The starting design was a minibinder of 86 residues that laid its second and third helices against its target, a DUF2240 domain-containing protein from unclassified Thermoplasmata. All structures and binding effects described here came from computational prediction, not from experiments.

Target sequence: MPSEAEIIIAFIFKRSGKVELSFSEMYLTLSMDLKWFTPDNAKKFINNALKQQLLFKKAEVLRPGFEINKINVPFGFNPAGKNLYKDEKKPTEISIFDEIVEKISRKNRIKKEDIYEKIKKIEQEKNINSDVATLLVFKEFGINLEKFYEKIEIK

Starting binder sequence: PSERERERLARREARSDRFFAPYRRLLAAAPARGATPEQRAQVLRSGPALQRLIDAAERRGNDAAAAVLEELLRDVEREVERLRRA

This is the structural model for those sequences.
């Protein structure tokens, strides 16, 4: 059974009728024409597909790494609003953390970048994963941690 | 089960007993001052959630993360005791 990434790639190449697309053609199609991704997420999708050999780059153009004609695109296929490449971090959990970082930033007059850098330093200094380091930083700023224990994972 | 797995399970049970004995009193007590039923439920879920995280860190061999999470569990235990006494 084809992955969602394979279906997306097959759709784009079938839609274009081309055997090759530039990086720009592909991410603009995904983000501006189809509106399936933001521009940044479209670029991330293409780079991940290159890493997984679903796409190949040659002479500044991209080709599929599989036979697109064997892929059936399901009725009503619309990846927007779904978690594409399920191997990514959960968007809802990231959104909640970003909201808390924003609150800390405003309340304490600290740049968000400095909060993220503090998390990274604690991660490195204590040799712990980023989610546990985030909990320690949130605790330092008086955030109630009980809401987050069910939402994080150790990787 | 391997000896390492038995040791992990034994540590988990010891943490569970230490954690849940005072929390059973919290379940039976009248609501603490200012604590809603939802706030009490959140506290009760925190212990098992932290236990899950500690188990995961131990399975990964990440003793530093396990130690930090154990300290957080002790903080939750202190907060429960504070709420019970209020």
């Amino acid at each position: 059974m084809p992955s969602e990434a394979e279906i997306i790639i097959a759709f784009i190449f079938k839609r274009s009728g081309k055997v090759e697309l530039s990086f720009s053609e592909m991410y603009l199609t995904l983000s501006m024409d189809l509106k399936w991704f933001t521009p940044d997420n479209a670029k991330k999708f293409i780079n991940n597909a290159l890493k997984q050999q679903l796409l190949f780059k040659k002479a500044e153009v991209l080709r599929p790494g599989f036979e697109i004609n064997k892929i059936n695109v399901p009725f009503g296929f619309n990846p927007a609003g779904k978690n594409l490449y399920k191997d990514e971090k959960k968007p809802t959990e990231i959104s909640i953390f970003d909201e808390i970082v924003e609150k800390i930033s405003r309340k304490n007059r600290i740049k968000k970048e400095d909060i993220y850098e503090k998390i990274k330093k604690i991660e490195q200094e204590k040799n712990i994963n980023s989610d546990v380091a985030t909990l320690l930083v949130f605790k330092e700023f008086g955030i109630n941690l009980e809401k987050f224990y069910e939402k994080i994972e150790i990787k | 089960p391997s000896e390492r797995e038995r040791e992990r399970l034994a540590r988990r049970e010891a943490r569970s007993d230490r954690f849940f004995a005072p929390y059973r009193r919290l379940l039976a007590a009248a609501p603490a001052r200012g604590a809603t039923p939802e706030q009490r439920a959140q506290v009760l879920r925190s212990g098992p959630a932290l236990q899950r995280l500690i188990d995961a860190a131990e399975r990964r061999g990440n003793d530093a993360a396990a130690a930090v999470l154990e300290e957080l569990l002790r903080d939750v235990e202190r907060e429960v005791e504070r709420l019970r006494r209020a």

On the binder's second helix, Ser46, Ala49, Leu50 and Leu53 gathered around target Tyr149, and Leu53 and Ala56 met target Ile154. Binder Arg45 formed a salt bridge with target Glu150, while binder Gln42 and Arg52 hydrogen bonded to the target's backbone. On the third helix, Ala65, Val68 and Leu69 covered a hydrophobic patch formed by target Ile128, Val132 and Leu136, and binder Asp75 paired with target Lys139. Each variant mutated the binder and was compared with the best design so far.

Mutating alanine 64 to phenylalanine made predicted affinity fall sharply. The alanine, on the third helix, had only grazed target Lys126, Asn127 and Ile128, and the variant could not be placed reliably on the target. A rigid aromatic ring may have been too bulky for this largely polar edge.

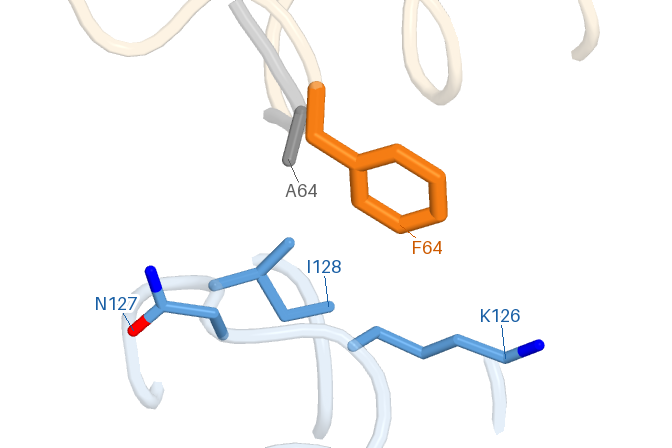
Alanine 64 to phenylalanine near target Lys126, Asn127 and Ile128, with the old side chain in gray, the new one in orange and target residues in blue. The close-ups each come from a single predicted structure, whose polar contacts are dashed; some don't hold up in repeat predictions, and the text doesn't count them.

Changing aspartate 75 to tyrosine was computed to be strongly unfavorable. The salt bridge to target Lys139 was no longer possible, and no dependable binding arrangement emerged. A neutral ring was probably a poor substitute for a small acid facing a positive charge.

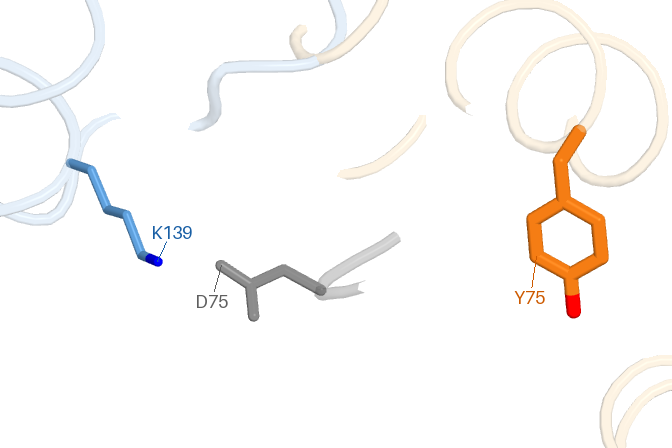
Aspartate 75 to tyrosine, overlaid on the earlier pose beside target Lys139.

With alanine 64 to glutamate, predicted affinity stayed about level. The glutamate rested against target Asn127, and binder Leu72 picked up target Tyr149. This edge seemed to accept a flexible, polar side chain more readily than a ring, without rewarding it, so alanine stayed.

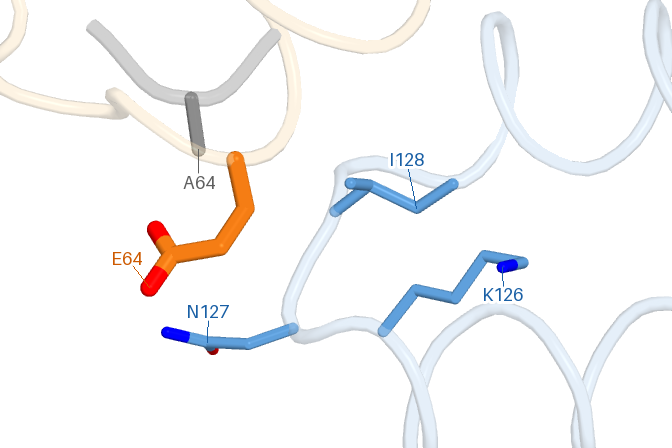
Alanine 64 to glutamate beside target Lys126, Asn127 and Ile128, with the old binder overlaid on the new pose.

The mutation of valine 68 to methionine was predicted to diminish binding greatly. Valine had sat against target Val132 and Leu136, whereas the methionine variant found no convincing fit. Both residues are hydrophobic, which suggests that the longer chain had the wrong shape for this spot.

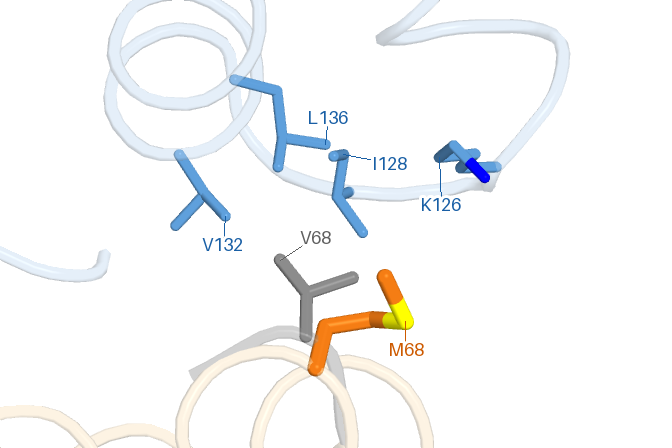
Valine 68 to methionine, overlaid on the earlier pose among target Lys126, Ile128, Val132 and Leu136.

Predicted affinity rose sharply when alanine 65 was changed to threonine. Alanine had simply leaned on target Ile128. Threonine hydrogen bonded to the backbone of target Asn129 and nestled against that residue and Val132. Elsewhere, binder Val43 reached target Glu146, and binder Leu72 reached target Tyr149. Threonine carries both a hydroxyl and a methyl group, which plausibly suited a place where exposed loop backbone adjoins a hydrophobic surface. This variant became the best design so far.

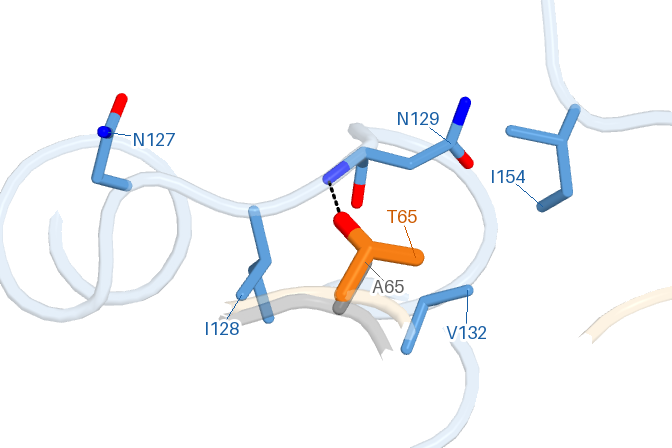
Alanine 65 to threonine among target Asn127, Ile128, Asn129, Val132 and Ile154.

Together, glutamine 42 to methionine, leucine 44 to tyrosine and proline 48 to valine were predicted to boost binding. All lay on the second helix. Met42 stayed against target Glu146 but gave up glutamine's backbone hydrogen bond and its contact with target Lys147. Tyr44 met target Phe77, where leucine had made no lasting contact, so aromatic packing may have helped. Position 48 stayed clear of the target, although removing a proline could have steadied the helix. Binder Arg52 bonded to the backbone of target Ile152 and binder Leu53 reached target Glu153, while binder Val43 and Ser46 left target Glu146. No mutation could be credited alone, and all three were carried forward with Thr65.

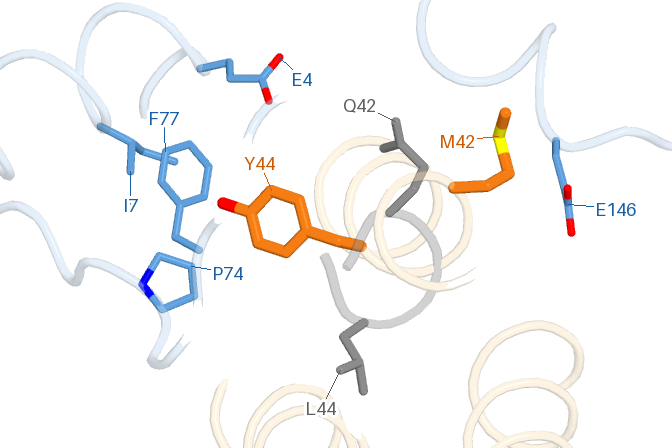
Glutamine 42 to methionine and leucine 44 to tyrosine near target Glu4, Ile7, Pro74, Phe77 and Glu146, with the old binder overlaid on the new pose.

Converting leucine 69 to proline was computed to be highly unfavorable. Leucine had covered target Val132, and without it the complex could not be modelled with confidence. Proline lacks a backbone amide hydrogen, so it probably distorted the third helix as well as removing a hydrophobic contact.

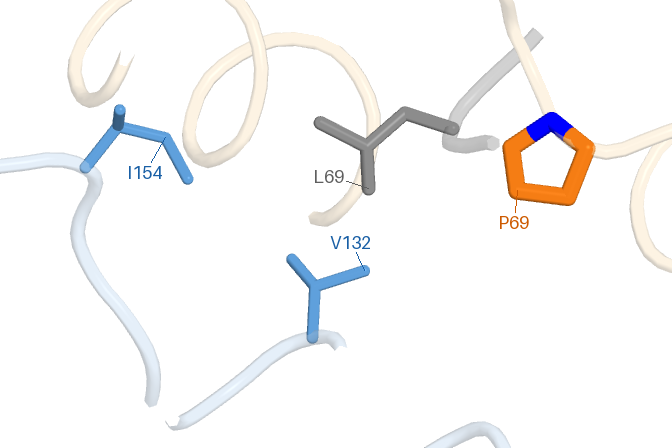
Leucine 69 to proline, overlaid on the earlier pose near target Val132 and Ile154.

Asparagine 62 to glutamine left predicted binding essentially unchanged. This residue, in the loop between the two binding helices, went from brushing target Asn127 and Asn129 to hydrogen bonding with the backbone of target Lys155. The binder shifted, bringing its Ala57 to target Ile154 and its Val68 to target Ile128. These added contacts brought no net benefit, and the mutation was not kept.

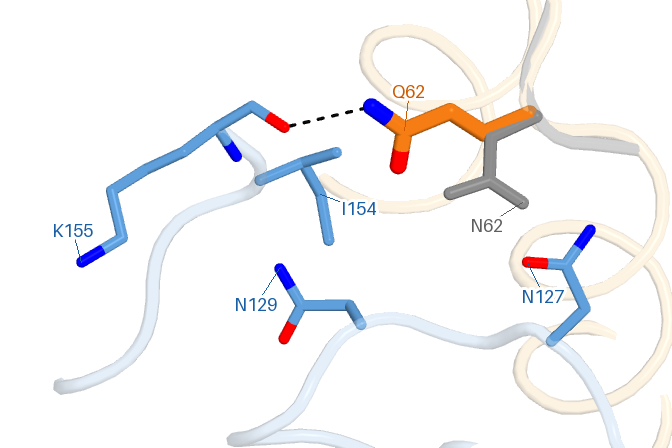
Asparagine 62 to glutamine among target Asn127, Asn129, Ile154 and Lys155.

Predicted affinity fell for a variant combining methionine 42 to glutamine, glutamine 51 to asparagine and threonine 65 to alanine. Position 42 still touched target Glu146, and position 51 remained off the interface, but Ala65 could not hydrogen bond to target Asn129. As the binder moved, it gained contacts with target Ile128 and Leu135 and lost the bond to the Ile152 backbone and the contact with Glu153. Given threonine's earlier effect alone, its removal was the likeliest cause.

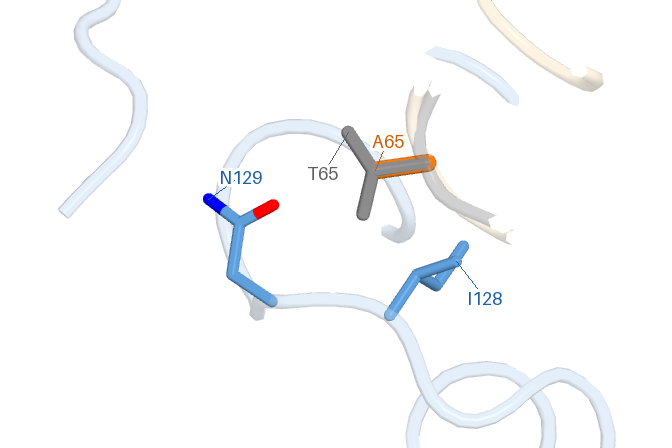
Threonine 65 to alanine beside target Ile128 and Asn129, with the old binder overlaid on the new pose.

Alanine 41 to glycine was computed to be roughly neutral and was not adopted. The alanine, on the second helix, had only skimmed target Asn78, and glycine made no lasting contact. Binder Val68 gained target Ile128, while the binder lost its contact with target Glu153 and the salt bridge from its Arg45 to target Glu150. That bridge therefore appeared dispensable here.

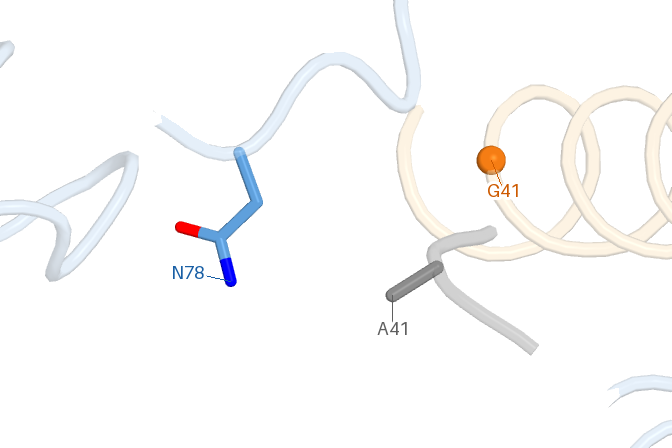
Alanine 41 to glycine beside target Asn78.

The combination of tyrosine 44 to lysine, alanine 57 to isoleucine and arginine 60 to lysine was predicted to diminish binding severely. Tyr44 had met target Phe77, and Ala57 had lain just within reach of target Ile154. Arg60, at the end of the second helix, had hydrogen bonded to the Ile154 backbone and lain along that residue and target Lys155. The variant had no trustworthy placement. Lost aromatic packing, crowding by isoleucine and lysine's more limited hydrogen bonding could each have contributed.

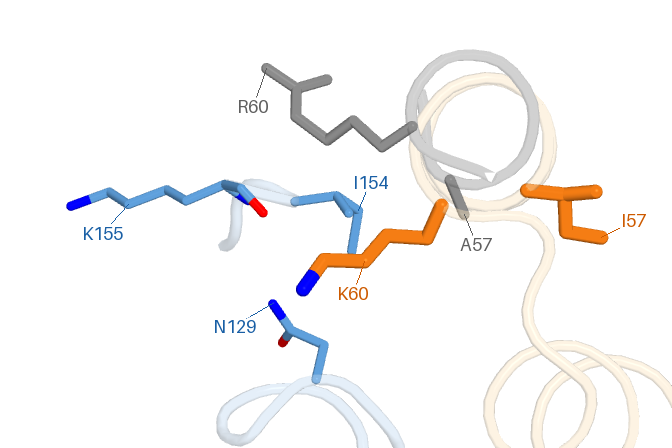
Arginine 60 to lysine and alanine 57 to isoleucine, overlaid on the earlier pose near target Asn129, Ile154 and Lys155.

Changing arginine 45 to leucine, arginine 60 to phenylalanine and leucine 72 to glutamate was computed to be unfavorable. Leu45 could not form the salt bridge to target Glu150, and Phe60 touched target Ile154 without bonding to its backbone. Glu72, on the third helix, left target Tyr149 for a salt bridge with target Lys139. The binder shifted, and its Leu53 and Val68 lost target Glu153 and Val132, respectively. The new charge pair apparently could not offset the combined losses.

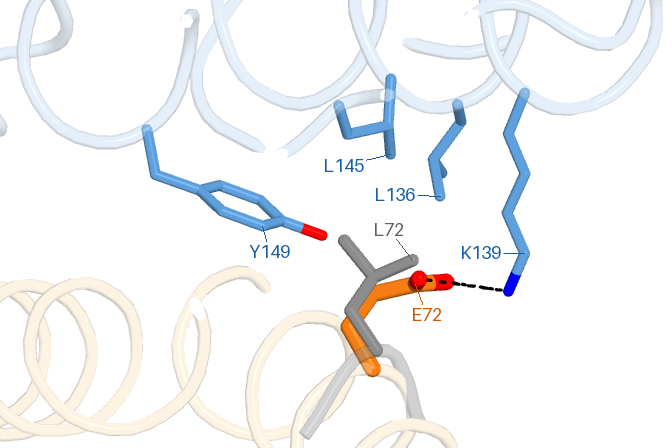
Leucine 72 to glutamate among target Leu136, Lys139, Leu145 and Tyr149.

With glutamine 51 to leucine, arginine 60 to alanine and threonine 65 to alanine, predicted affinity fell. Position 51 again stayed away from the target, while the alanines gave up the hydrogen bonds to the backbone of target Ile154 and Asn129. The binder settled differently: its Arg45 switched from target Glu150 to Glu146, its Ala49 left Glu150, and its Val68 reached target Ile128. Losing the backbone bonds was a plausible cause, though Arg60's share could not be separated from Thr65's.

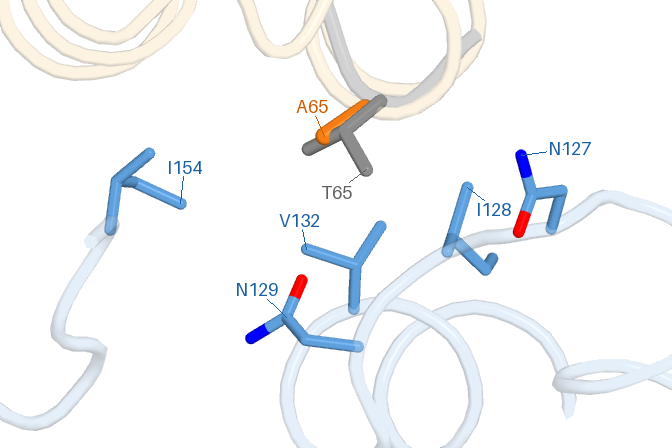
Threonine 65 to alanine among target Asn127, Ile128, Asn129, Val132 and Ile154.

Alanine 49 to threonine made little difference to predicted affinity. Threonine touched target Tyr149 and Glu150 just as alanine had, but the binder moved, and its Arg52 lost the hydrogen bonds to the backbone of target Tyr149 and Ile152. The contacts did not explain why this cost so little. Alanine was retained.

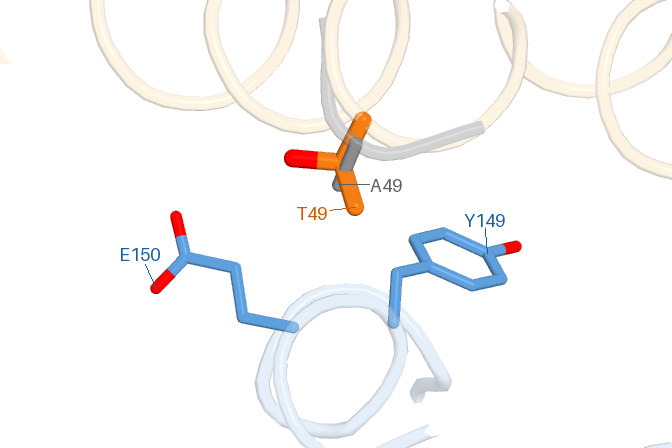
Alanine 49 to threonine against target Tyr149 and Glu150.

Predicted affinity fell steeply with methionine 42 to leucine, arginine 45 to leucine and leucine 72 to alanine. The original residues had engaged target Glu146, Glu150 and Tyr149, respectively, and the variant yielded no reliable complex. Removing a positive charge beside acidic residues while shrinking a hydrophobic contact may have been too much at once.

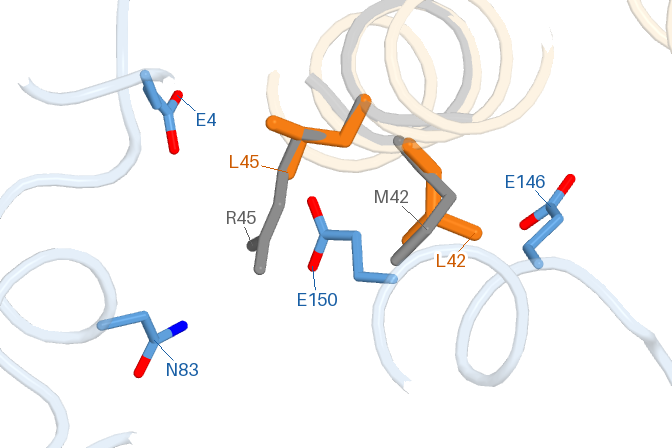
Methionine 42 to leucine and arginine 45 to leucine, overlaid on the earlier pose near target Glu4, Asn83, Glu146 and Glu150.

Leucine 72 to phenylalanine was computed to be about neutral. The ring kept target Tyr149 and also reached target Leu135, Leu136 and Leu145, while a shift of the binder brought its Val68 to target Ile128. This hydrophobic pocket seemed to have room for a larger residue, but filling it offered no advantage, and leucine stayed.

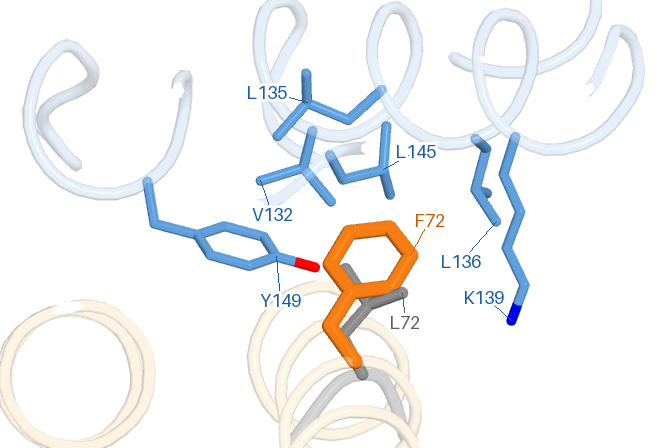
Leucine 72 to phenylalanine among target Val132, Leu135, Leu136, Lys139, Leu145 and Tyr149.

Predicted binding held steady when methionine 42 was changed to alanine. The short side chain scarcely reached target Glu146, and the binder moved, loosening the packing of its Arg45 against target Glu150. The mutation was not kept, but it suggested that methionine contributed little, leaving Tyr44 or Val48 as likelier sources of their earlier shared gain.

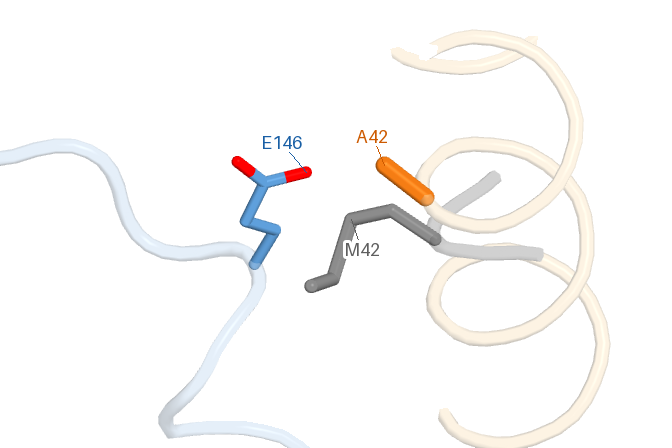
Methionine 42 to alanine beside target Glu146.

The best design overall carried glutamine 42 to methionine, leucine 44 to tyrosine, proline 48 to valine and alanine 65 to threonine. Its interface was modelled with confidence, and its predicted affinity was far above that of the starting design.

Final binder sequence: PSERERERLARREARSDRFFAPYRRLLAAAPARGATPEQRAMVYRSGVALQRLIDAAERRGNDATAAVLEELLRDVEREVERLRRA

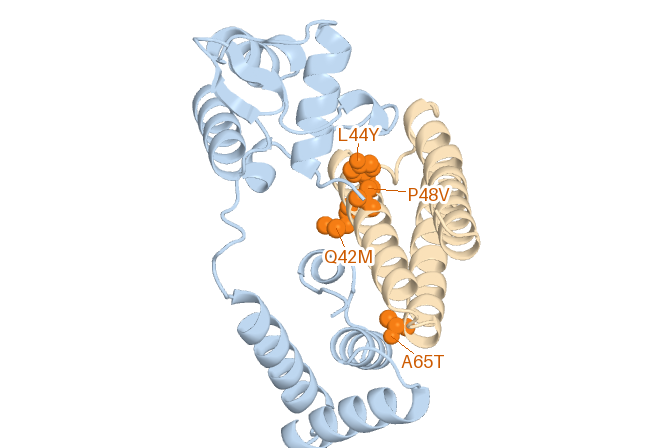
The whole final complex, with the target in pale blue, the binder in pale orange and the side chains that differ from the start as orange spheres.

Against this target, the predictions favored a closely fitted hydrophobic core bordered by hydrogen bonds to exposed backbone. The clearest preference was for threonine at binder position 65, bonding to target Asn129. The core used compact Val68 and helix-compatible Leu69 against target Val132 and Leu136, with leucine or phenylalanine at position 72. Binder Ser46, Ala49, Leu50 and Leu53 surrounded target Tyr149, although among these only position 49 was varied. At the margins, the predictions favored Asp75 opposite target Lys139 and, on weaker evidence from combined mutations, Tyr44 against target Phe77, Arg60 at the backbone of target Ile154, and Arg45 near the target's glutamates.

Binder positions 41, 42, 49 and 62 tolerated the single mutations tried. The predictions argued against a bulky ring at position 64, methionine at 68, proline at 69 and tyrosine in place of the acid at 75, and additional contacts alone did not guarantee higher predicted affinity.